The starting design was an 88-residue helical minibinder, modelled against a DUF4275 domain-containing protein from Paenibacillus.

Starting binder: GIAENEARVDALLQELLAVTTDPDDRAEVARLIEIVRNAGTKKQKARSIEQIRKVVEDNPEGVDLADQALALASENFEEDLQEYLRNQ

Target: MNSLSVRIEIQELIKKHQISRDKLFEVRKDQWKDILSNVEERFLTKAHYTHGLHWGWNRLKEPNHTVRFVDQPYKYIKDIIEDEHIWFIVEDVYDKMWVYEGTRDTIFEVIPELCHLNDYFLVSKKYQWLICEDHHEIIHLYGAYIIEQMKTYVQKNIDKVFI

Co-folded model of the target and the binder:
């Protein structure tokens, strides 16, 4: 059996946990290209060596912020995001990006069960901030609001942070 | 090295499977071991082993074996991260 893709994992978890569409769903094909294009244009510098969100954590516009926690990033990221609908963008095999919309709470209930999860992005639906966890479990942030939220969080949790 | 740790992880997970007696748990552990073997990144390996630990969380021998496998996978992950940082 070939390894499962993160897209298939998310589809199976939505089915298994009977997650309603108003909590988490895959964005339609006719919409996700516009979302990915908006994310790239607003958050990433241009690079001719790559396209889209591939290696996007290495191309965030400035000022940006990085942090590394002692444990799995999802345990800390959920505490700085409001409980609202956001874009959840996951890197799959062959550099494919899948776009989901969901609530903070549901996305963070799903993330721990995703064995194939690698790089992923969380983006405000108004494109005001972006958070990325890369495959080295480094958290990358862009947007004045979300950077301030993380800096405040770190101050209260300094024993949980590397560097 | 990394190859040695990967071989030890596989041996520990096979031993973990051997001590997992509940049939549903055994099936899930076997599925997750295959994911560990085929993982494309060290992050994916570690996450899959964490899921194995969760499946066997009420079996102390299974938890001990999963924790040993996680420690080795974490060594490989940290080595990969340090190599990445050296190349920045």
């Amino acid at each position: 059996m070939n390894s499962l893709s993160v897209r298939i994992e998310i589809q199976e978890l939505i089915k298994k946990h009977q997650i309603s569409r108003d909590k988490l769903f895959e964005v339609r094909k006719d919409q996700w290209k516009d979302i990915l294009s908006n994310v790239e244009e607003r958050f990433l510098t241009k690079a001719h060596y790559t396209h889209g969100l591939h290696w996007g954590w290495n191309r965030l516009k400035e000022p940006n912020h990085t942090v590394r926690f002692v444990d799995q990033p999802y345990k800390y990221i959920k505490d700085i995001i409001e409980d609202e609908h956001i874009w959840f963008i996951v890197e799959d095999v062959y550099d494919k990006m899948w776009v989901y919309e969901g609530t903070r709470d549901t996305i963070f209930e799903v993330i721990p069960e995703l064995c194939h999860l690698n790089d992923y992005f969380l983006v405000s639906k108004k494109y005001q901030w972006l958070i990325c966890e890369d495959h080295h479990e480094i958290i990358h942030l862009y947007g004045a609001y979300i950077i301030e939220q993380m800096k405040t969080y770190v101050q209260k949790n300094i024993d949980k942070v590397f560097i | 090295g990394i190859a040695e740790n990967e071989a030890r992880v596989d041996a520990l997970l096979q031993e973990l499977l051997a001590v997992t007696t509940d049939p549903d748990d055994r099936a899930e552990v076997a599925r997750l071991i295959e994911i560990v073997r085929n993982a494309g990144t060290k992050k994916q390996k570690a996450r899959s082993i964490e899921q194995i630990r969760k499946v066997v969380e009420d079996n102390p021998e299974g938890v001990d074996l999963a924790d040993q496998a996680l420690a080795l996978a974490s060594e490989n992950f940290e080595e990969d991260l340090q190599e990445y940082l050296r190349n920045q």

The binder's helix 3 lay along target residues Ile111 to Asn118, while helix 4 covered target His136 and reached Arg68. Both helices touched target Glu137. All structures, and every call on whether a swap helped, hurt or preserved binding, were computed rather than measured.

## Mutant 1: A46K

Binder Ala46, on helix 3, had no steady contact with the target. With A46K in place, the binder was predicted to bind far better, and this became the current lead. Lys46 formed a salt bridge with target Glu137, probably the source of the gain. Elsewhere, binder Arg47 settled against target Leu117, while hydrogen bonds from Arg47 and Asp80 to target Gln72 and His136, respectively, disappeared.

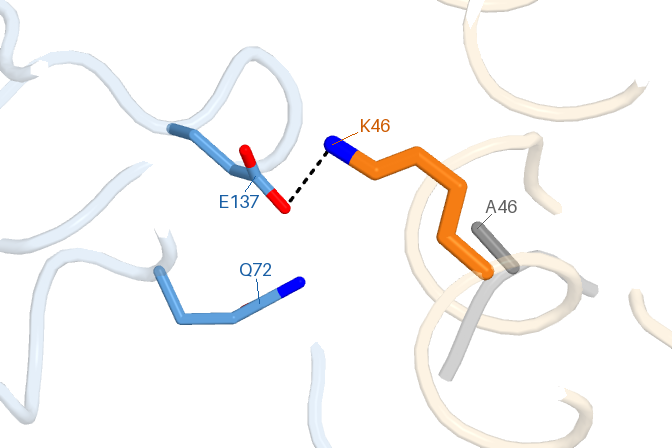
A46K, with the old side chain in gray, the new one in orange, and target Gln72 and Glu137 in blue. Here and below, any dashes link polar atoms that lie close in one sampled model; only those that persist from model to model count as bonds in the text.

## Mutant 2: K46L

Leucine replaced the binder lysine paired with target Glu137. Predicted engagement faded, so Lys46 stayed. Leu46 found no lasting partner, and binder Glu50 lost hold of target Gln72. The lysine's value therefore seemed to lie in its charge more than its bulk.

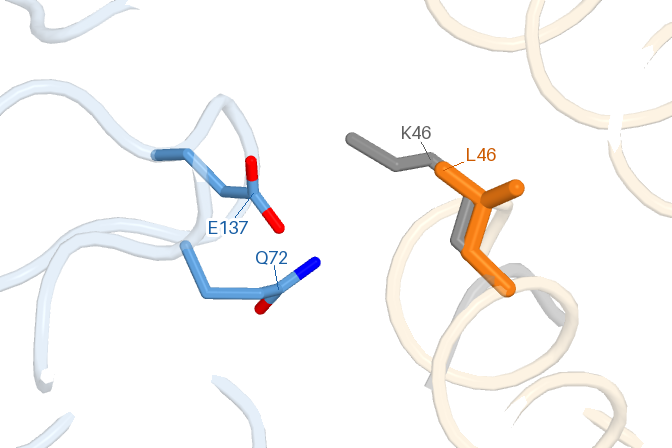
K46L beside target Gln72 and Glu137.

## Mutant 3: E50R

Binder Glu50, on helix 3, leaned on and hydrogen-bonded to target Gln72, close to the like-charged Asp71. The E50R mutant was computed to bind more strongly than the current lead and replaced it. Arg50 still rested on Gln72, without the hydrogen bond. Trading a negative charge for a positive one near Asp71 probably outweighed that loss.

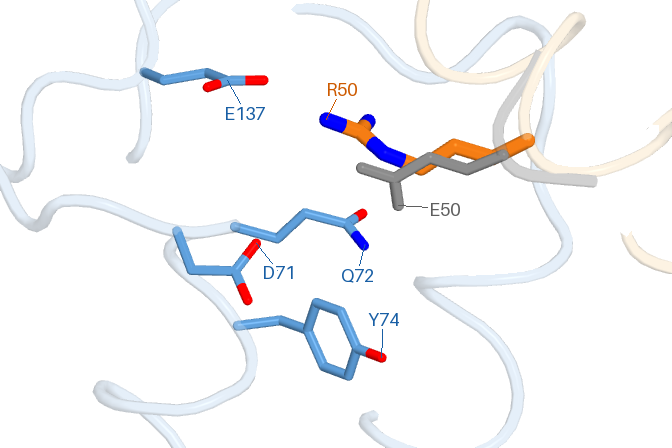
E50R among target Asp71, Gln72, Tyr74 and Glu137.

## Mutant 4: V9I

Binder Val9 sat on helix 1, off the interface. With V9I, the modelled grip neither tightened nor loosened, and the swap was dropped. Ile9 made no steady target contact either, so its extra carbon presumably had nothing to offer.

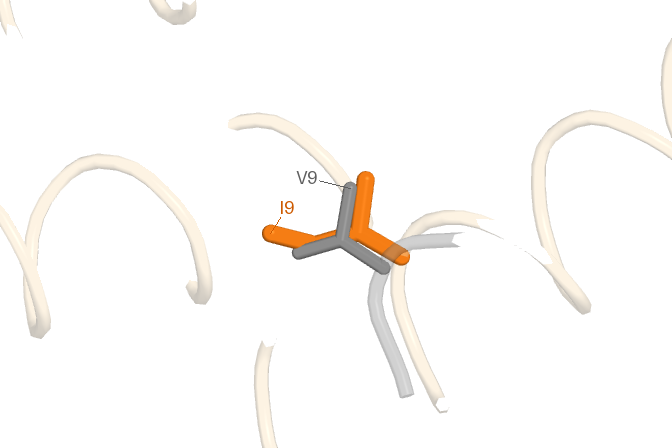
V9I, with no target residue near enough to draw.

## Mutant 5: G1S

Gly1, in the loop at the binder's N-terminus, had no regular target partner. G1S against the current lead was a predicted tie, and glycine stayed. Serine added a hydroxyl, but apparently too far from the target to use it.

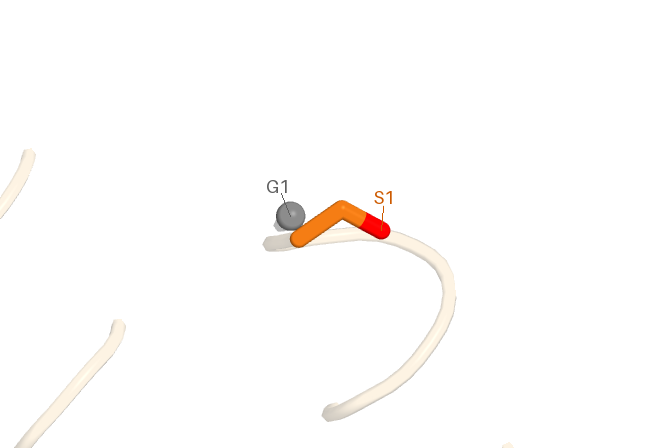
G1S, with no target residue within drawing range.

## Mutant 6: K43R

Binder Lys43, on helix 3, formed a salt bridge with target Glu133, hydrogen-bonded to the backbones of Asn118 and Asp134, and lay against Asn118, His135 and Glu137. With K43R in place, predicted binding was worse, so lysine was retained. Arg43 kept the salt bridge and the Asn118 hydrogen bond, but bonded to the Leu117 backbone instead of Asp134. Its broad, flat tip probably suited this site less well than lysine's compact amine, despite the equal charge.

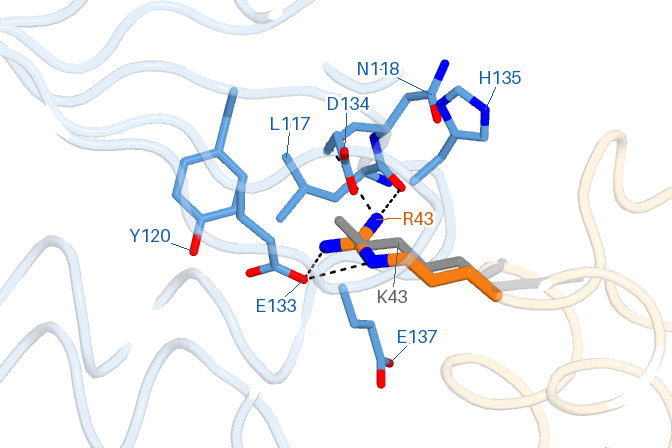
K43R amid target Leu117, Asn118, Glu133, Asp134, His135 and Glu137.

## Mutant 7: F77L

Binder Phe77, on helix 4, rested against target His136 and Glu137. The F77L mutant's computed engagement fell sharply, and it was set aside. Leu77 reached only Glu137, while binder Leu81 came off target Arg68 and binder Tyr84 off His136. A new salt bridge from binder Arg50 to Glu137 did not compensate. The ring likely helped seat this whole stretch of helix.

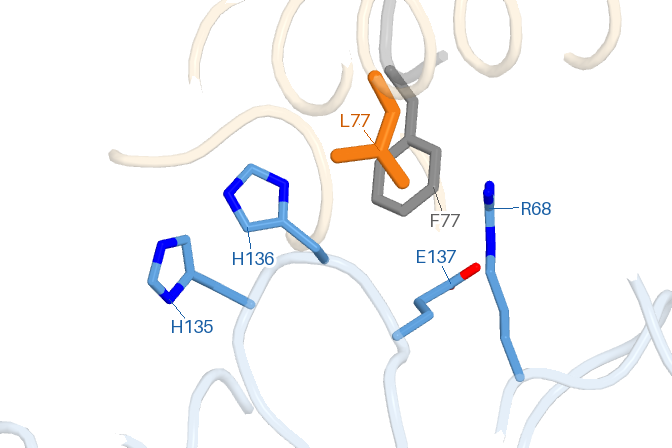
F77L near target Arg68, His135, His136 and Glu137.

## Mutant 8: E78R

This swap reversed the charge of binder Glu78, which formed a salt bridge from helix 4 to target Arg68. The mutant was predicted to bind about as strongly as the current lead, which stood. Arg78 had no steady target contact, suggesting that the bridge had been worth little, as is common for ion pairs exposed to water.

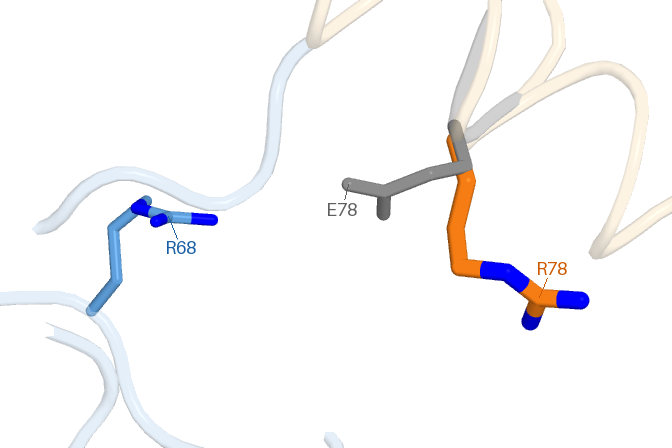
E78R alongside target Arg68.

## Mutant 9: Y84W

In the current lead, Tyr84 on helix 4 lay against target His136. With Y84W the predicted grip hardly changed, and tyrosine stayed. Trp84 kept the contact, and binder Asp80 regained its hydrogen bond to His136. One aromatic side chain seemed to serve about as well as the other.

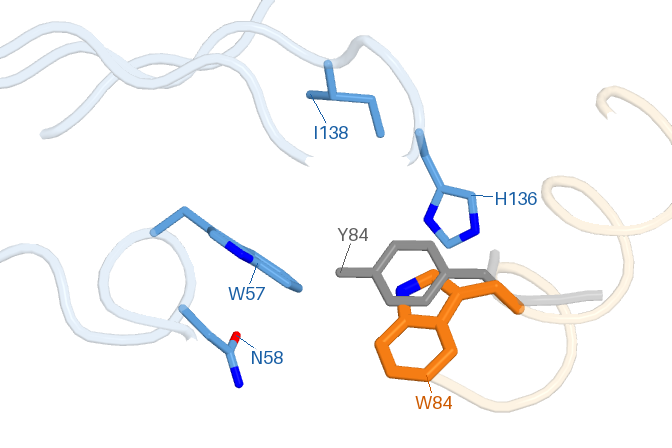
Y84W with target Trp57, Asn58, His136 and Ile138.

## Mutant 10: L32F

Binder Leu32, on helix 2, only grazed target Cys115. L32F drew roughly level with the current lead in computed binding and was not kept. Phe32 made fuller contact with Cys115, but that small patch evidently added little.

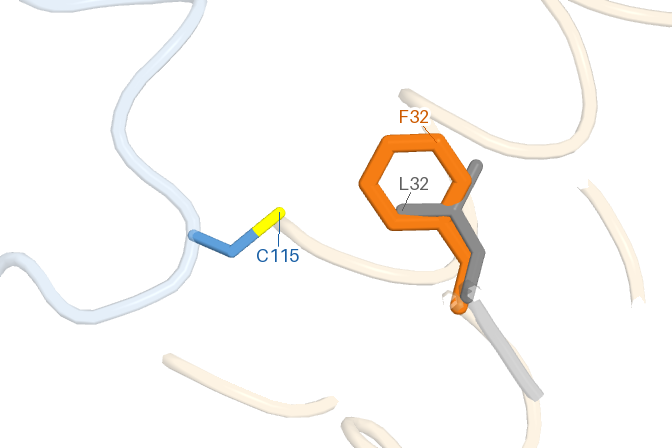
L32F next to target Cys115.

## Mutant 11: Q44N

Binder Gln44, on helix 3, sat against target His116 and hydrogen-bonded to its backbone. With Q44N in place, expected binding was about the same, so glutamine remained. The shorter Asn44 still touched His116 but bonded to the backbones of target Cys115 and Leu117. Binder Thr41 gained packing and a hydrogen bond with target Asn118, and binder Arg47 met Cys115. The two networks were apparently of similar worth.

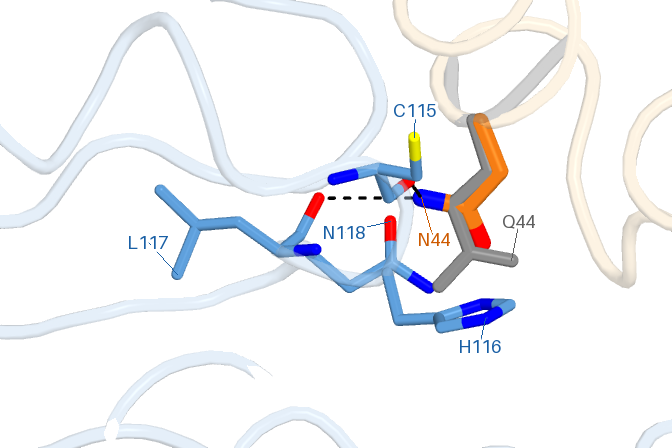
Q44N along target Cys115, His116, Leu117 and Asn118.

## Mutant 12: L81D

Binder Leu81, on helix 4, nestled against target Arg68 and His136. Modelled engagement dropped steeply with L81D, and the swap was discarded. Asp81 still touched His136 and took over the Arg68 salt bridge from binder Glu78, while binder Arg50 paired with target Glu137. These ion pairs probably could not repay the loss of nonpolar surface and the cost of stripping water from a carboxylate.

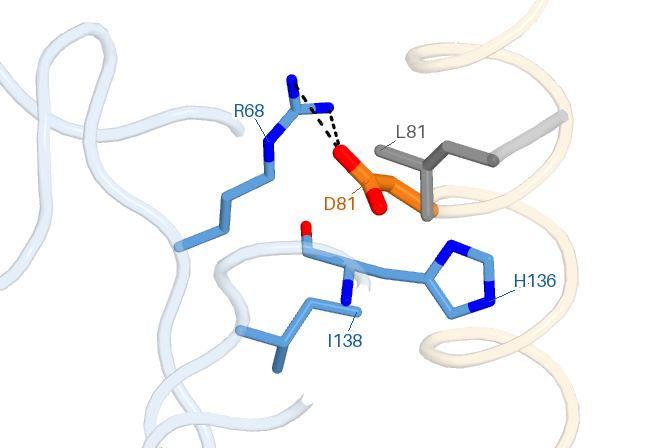
L81D beside target Arg68, His136 and Ile138.

## Mutant 13: S48L

Binder Ser48, on helix 3, abutted target Cys115. The S48L mutant was predicted to bind far less strongly than the current lead, so serine stayed. Leu48 touched the same residue, and the contacts alone did not explain the drop. Crowding in a tight space was one possibility.

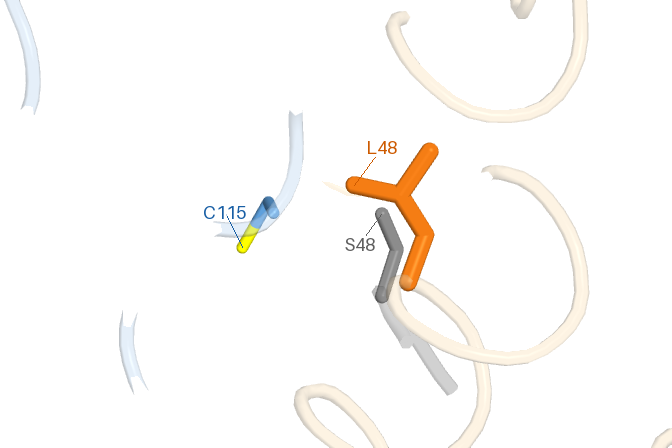
S48L opposite target Cys115.

## Mutant 14: R50Y

Tyrosine replaced binder Arg50, which had rested on target Gln72. The computed grip loosened greatly, and arginine was kept. Tyr50 merely brushed Gln72 and offered no positive charge near target Asp71. Removing the original glutamate's charge thus seemed insufficient, with a flexible, positive side chain the better match.

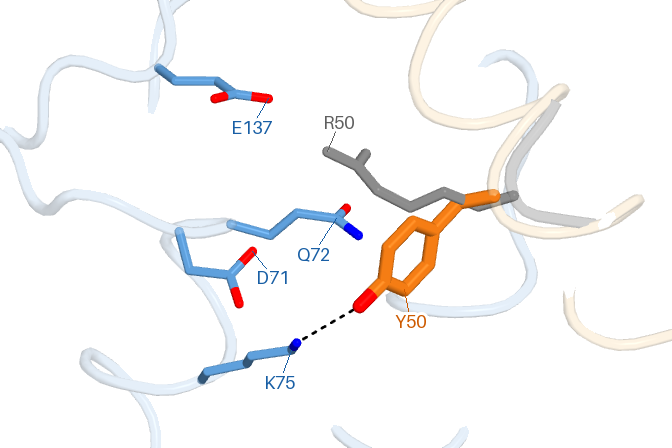
R50Y among target Asp71, Gln72, Lys75 and Glu137.

## Mutant 15: Y84L

This swap removed the ring that binder Tyr84 laid against target His136. Predicted binding favored the current lead over Y84L by a wide margin, so Tyr84 remained. Leu84 still contacted His136, leaving no lost partner to blame. Since tryptophan had been tolerated, a broad aromatic face was probably what mattered.

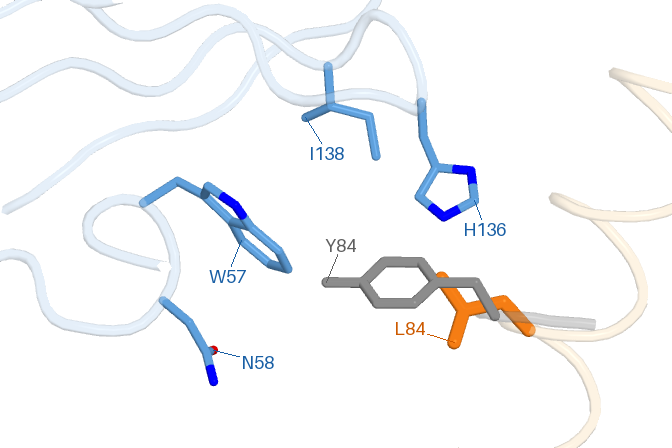
Y84L near target Trp57, Asn58, His136 and Ile138.

## Mutant 16: E78Y

Binder Glu78, the salt-bridge partner of target Arg68, became tyrosine. With E78Y in place, the binder was computed to bind worse, and the swap was rejected. Tyr78 only skimmed target Val70, and binder Gln51 lost its hydrogen bond to the backbone of target Pro112. E78R had broken the bridge without penalty, so a disturbance in how the binder sat was the likelier cause.

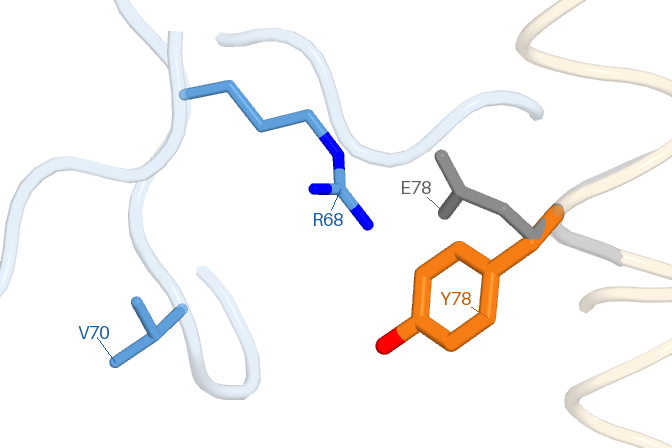
E78Y with target Arg68 and Val70.

## Mutant 17: S48G

Glycine removed the side chain that binder Ser48 held against target Cys115. Predicted engagement remained steady, and the current lead was unchanged. Gly48 hardly reached Cys115. Taken with S48L, this suggested that staying small mattered more here than making the contact.

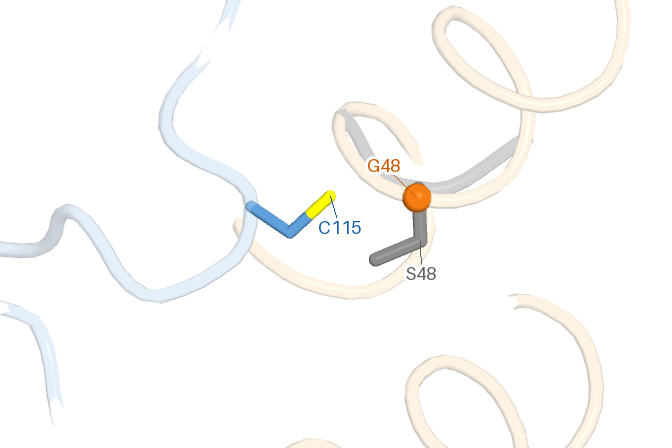
S48G beside target Cys115.

## Mutant 18: F77Y

This swap added a hydroxyl to binder Phe77, the ring lying on target His136 and Glu137. The mutant was predicted to bind far less strongly than the current lead and was dropped. Tyr77 kept both contacts and hydrogen-bonded to both backbones, so the contacts gave no obvious explanation. Burying the hydroxyl may have cost more than those bonds returned.

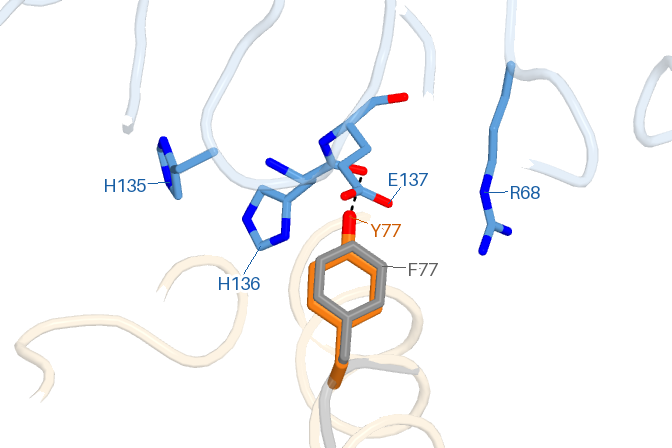
F77Y amid target Arg68, His135, His136 and Glu137.

## The resulting design

The best design carried A46K and E50R, and was predicted to bind far better than the start, with a confidently modelled interface.

Final binder: GIAENEARVDALLQELLAVTTDPDDRAEVARLIEIVRNAGTKKQKKRSIRQIRKVVEDNPEGVDLADQALALASENFEEDLQEYLRNQ

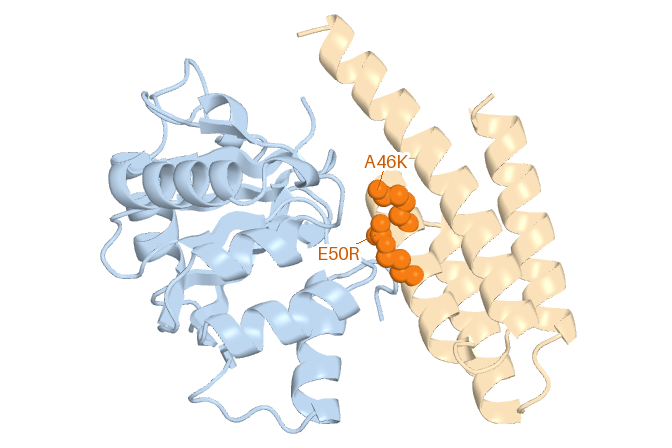
The final complex, with the target in pale blue, the binder in pale orange, and the A46K and E50R side chains as orange spheres.

On binder helix 3, the predictions favored positive side chains facing the target's acids: Lys43 at Glu133, Lys46 at Glu137, and Arg50 on Gln72 near Asp71. They also favored a small residue at 48, opposite target Cys115. Binder Gln44, Arg47 and Gln51 hydrogen-bonded to the target backbone; asparagine served equally at 44, while the other two were never varied.

On helix 4, they favored a nonpolar and aromatic cluster around target His136, with phenylalanine at 77, leucine at 81, and tyrosine or tryptophan at 84. Position 78 accepted either charge, though tyrosine fared worse.

The largest predicted penalties came from bulk at 48, tyrosine at 50, an acid at 81, and losing the ring at 77 or 84. Even conservative-looking swaps such as K43R and F77Y were disfavored, and extra hydrogen bonds or salt bridges were no guarantee of better predicted binding.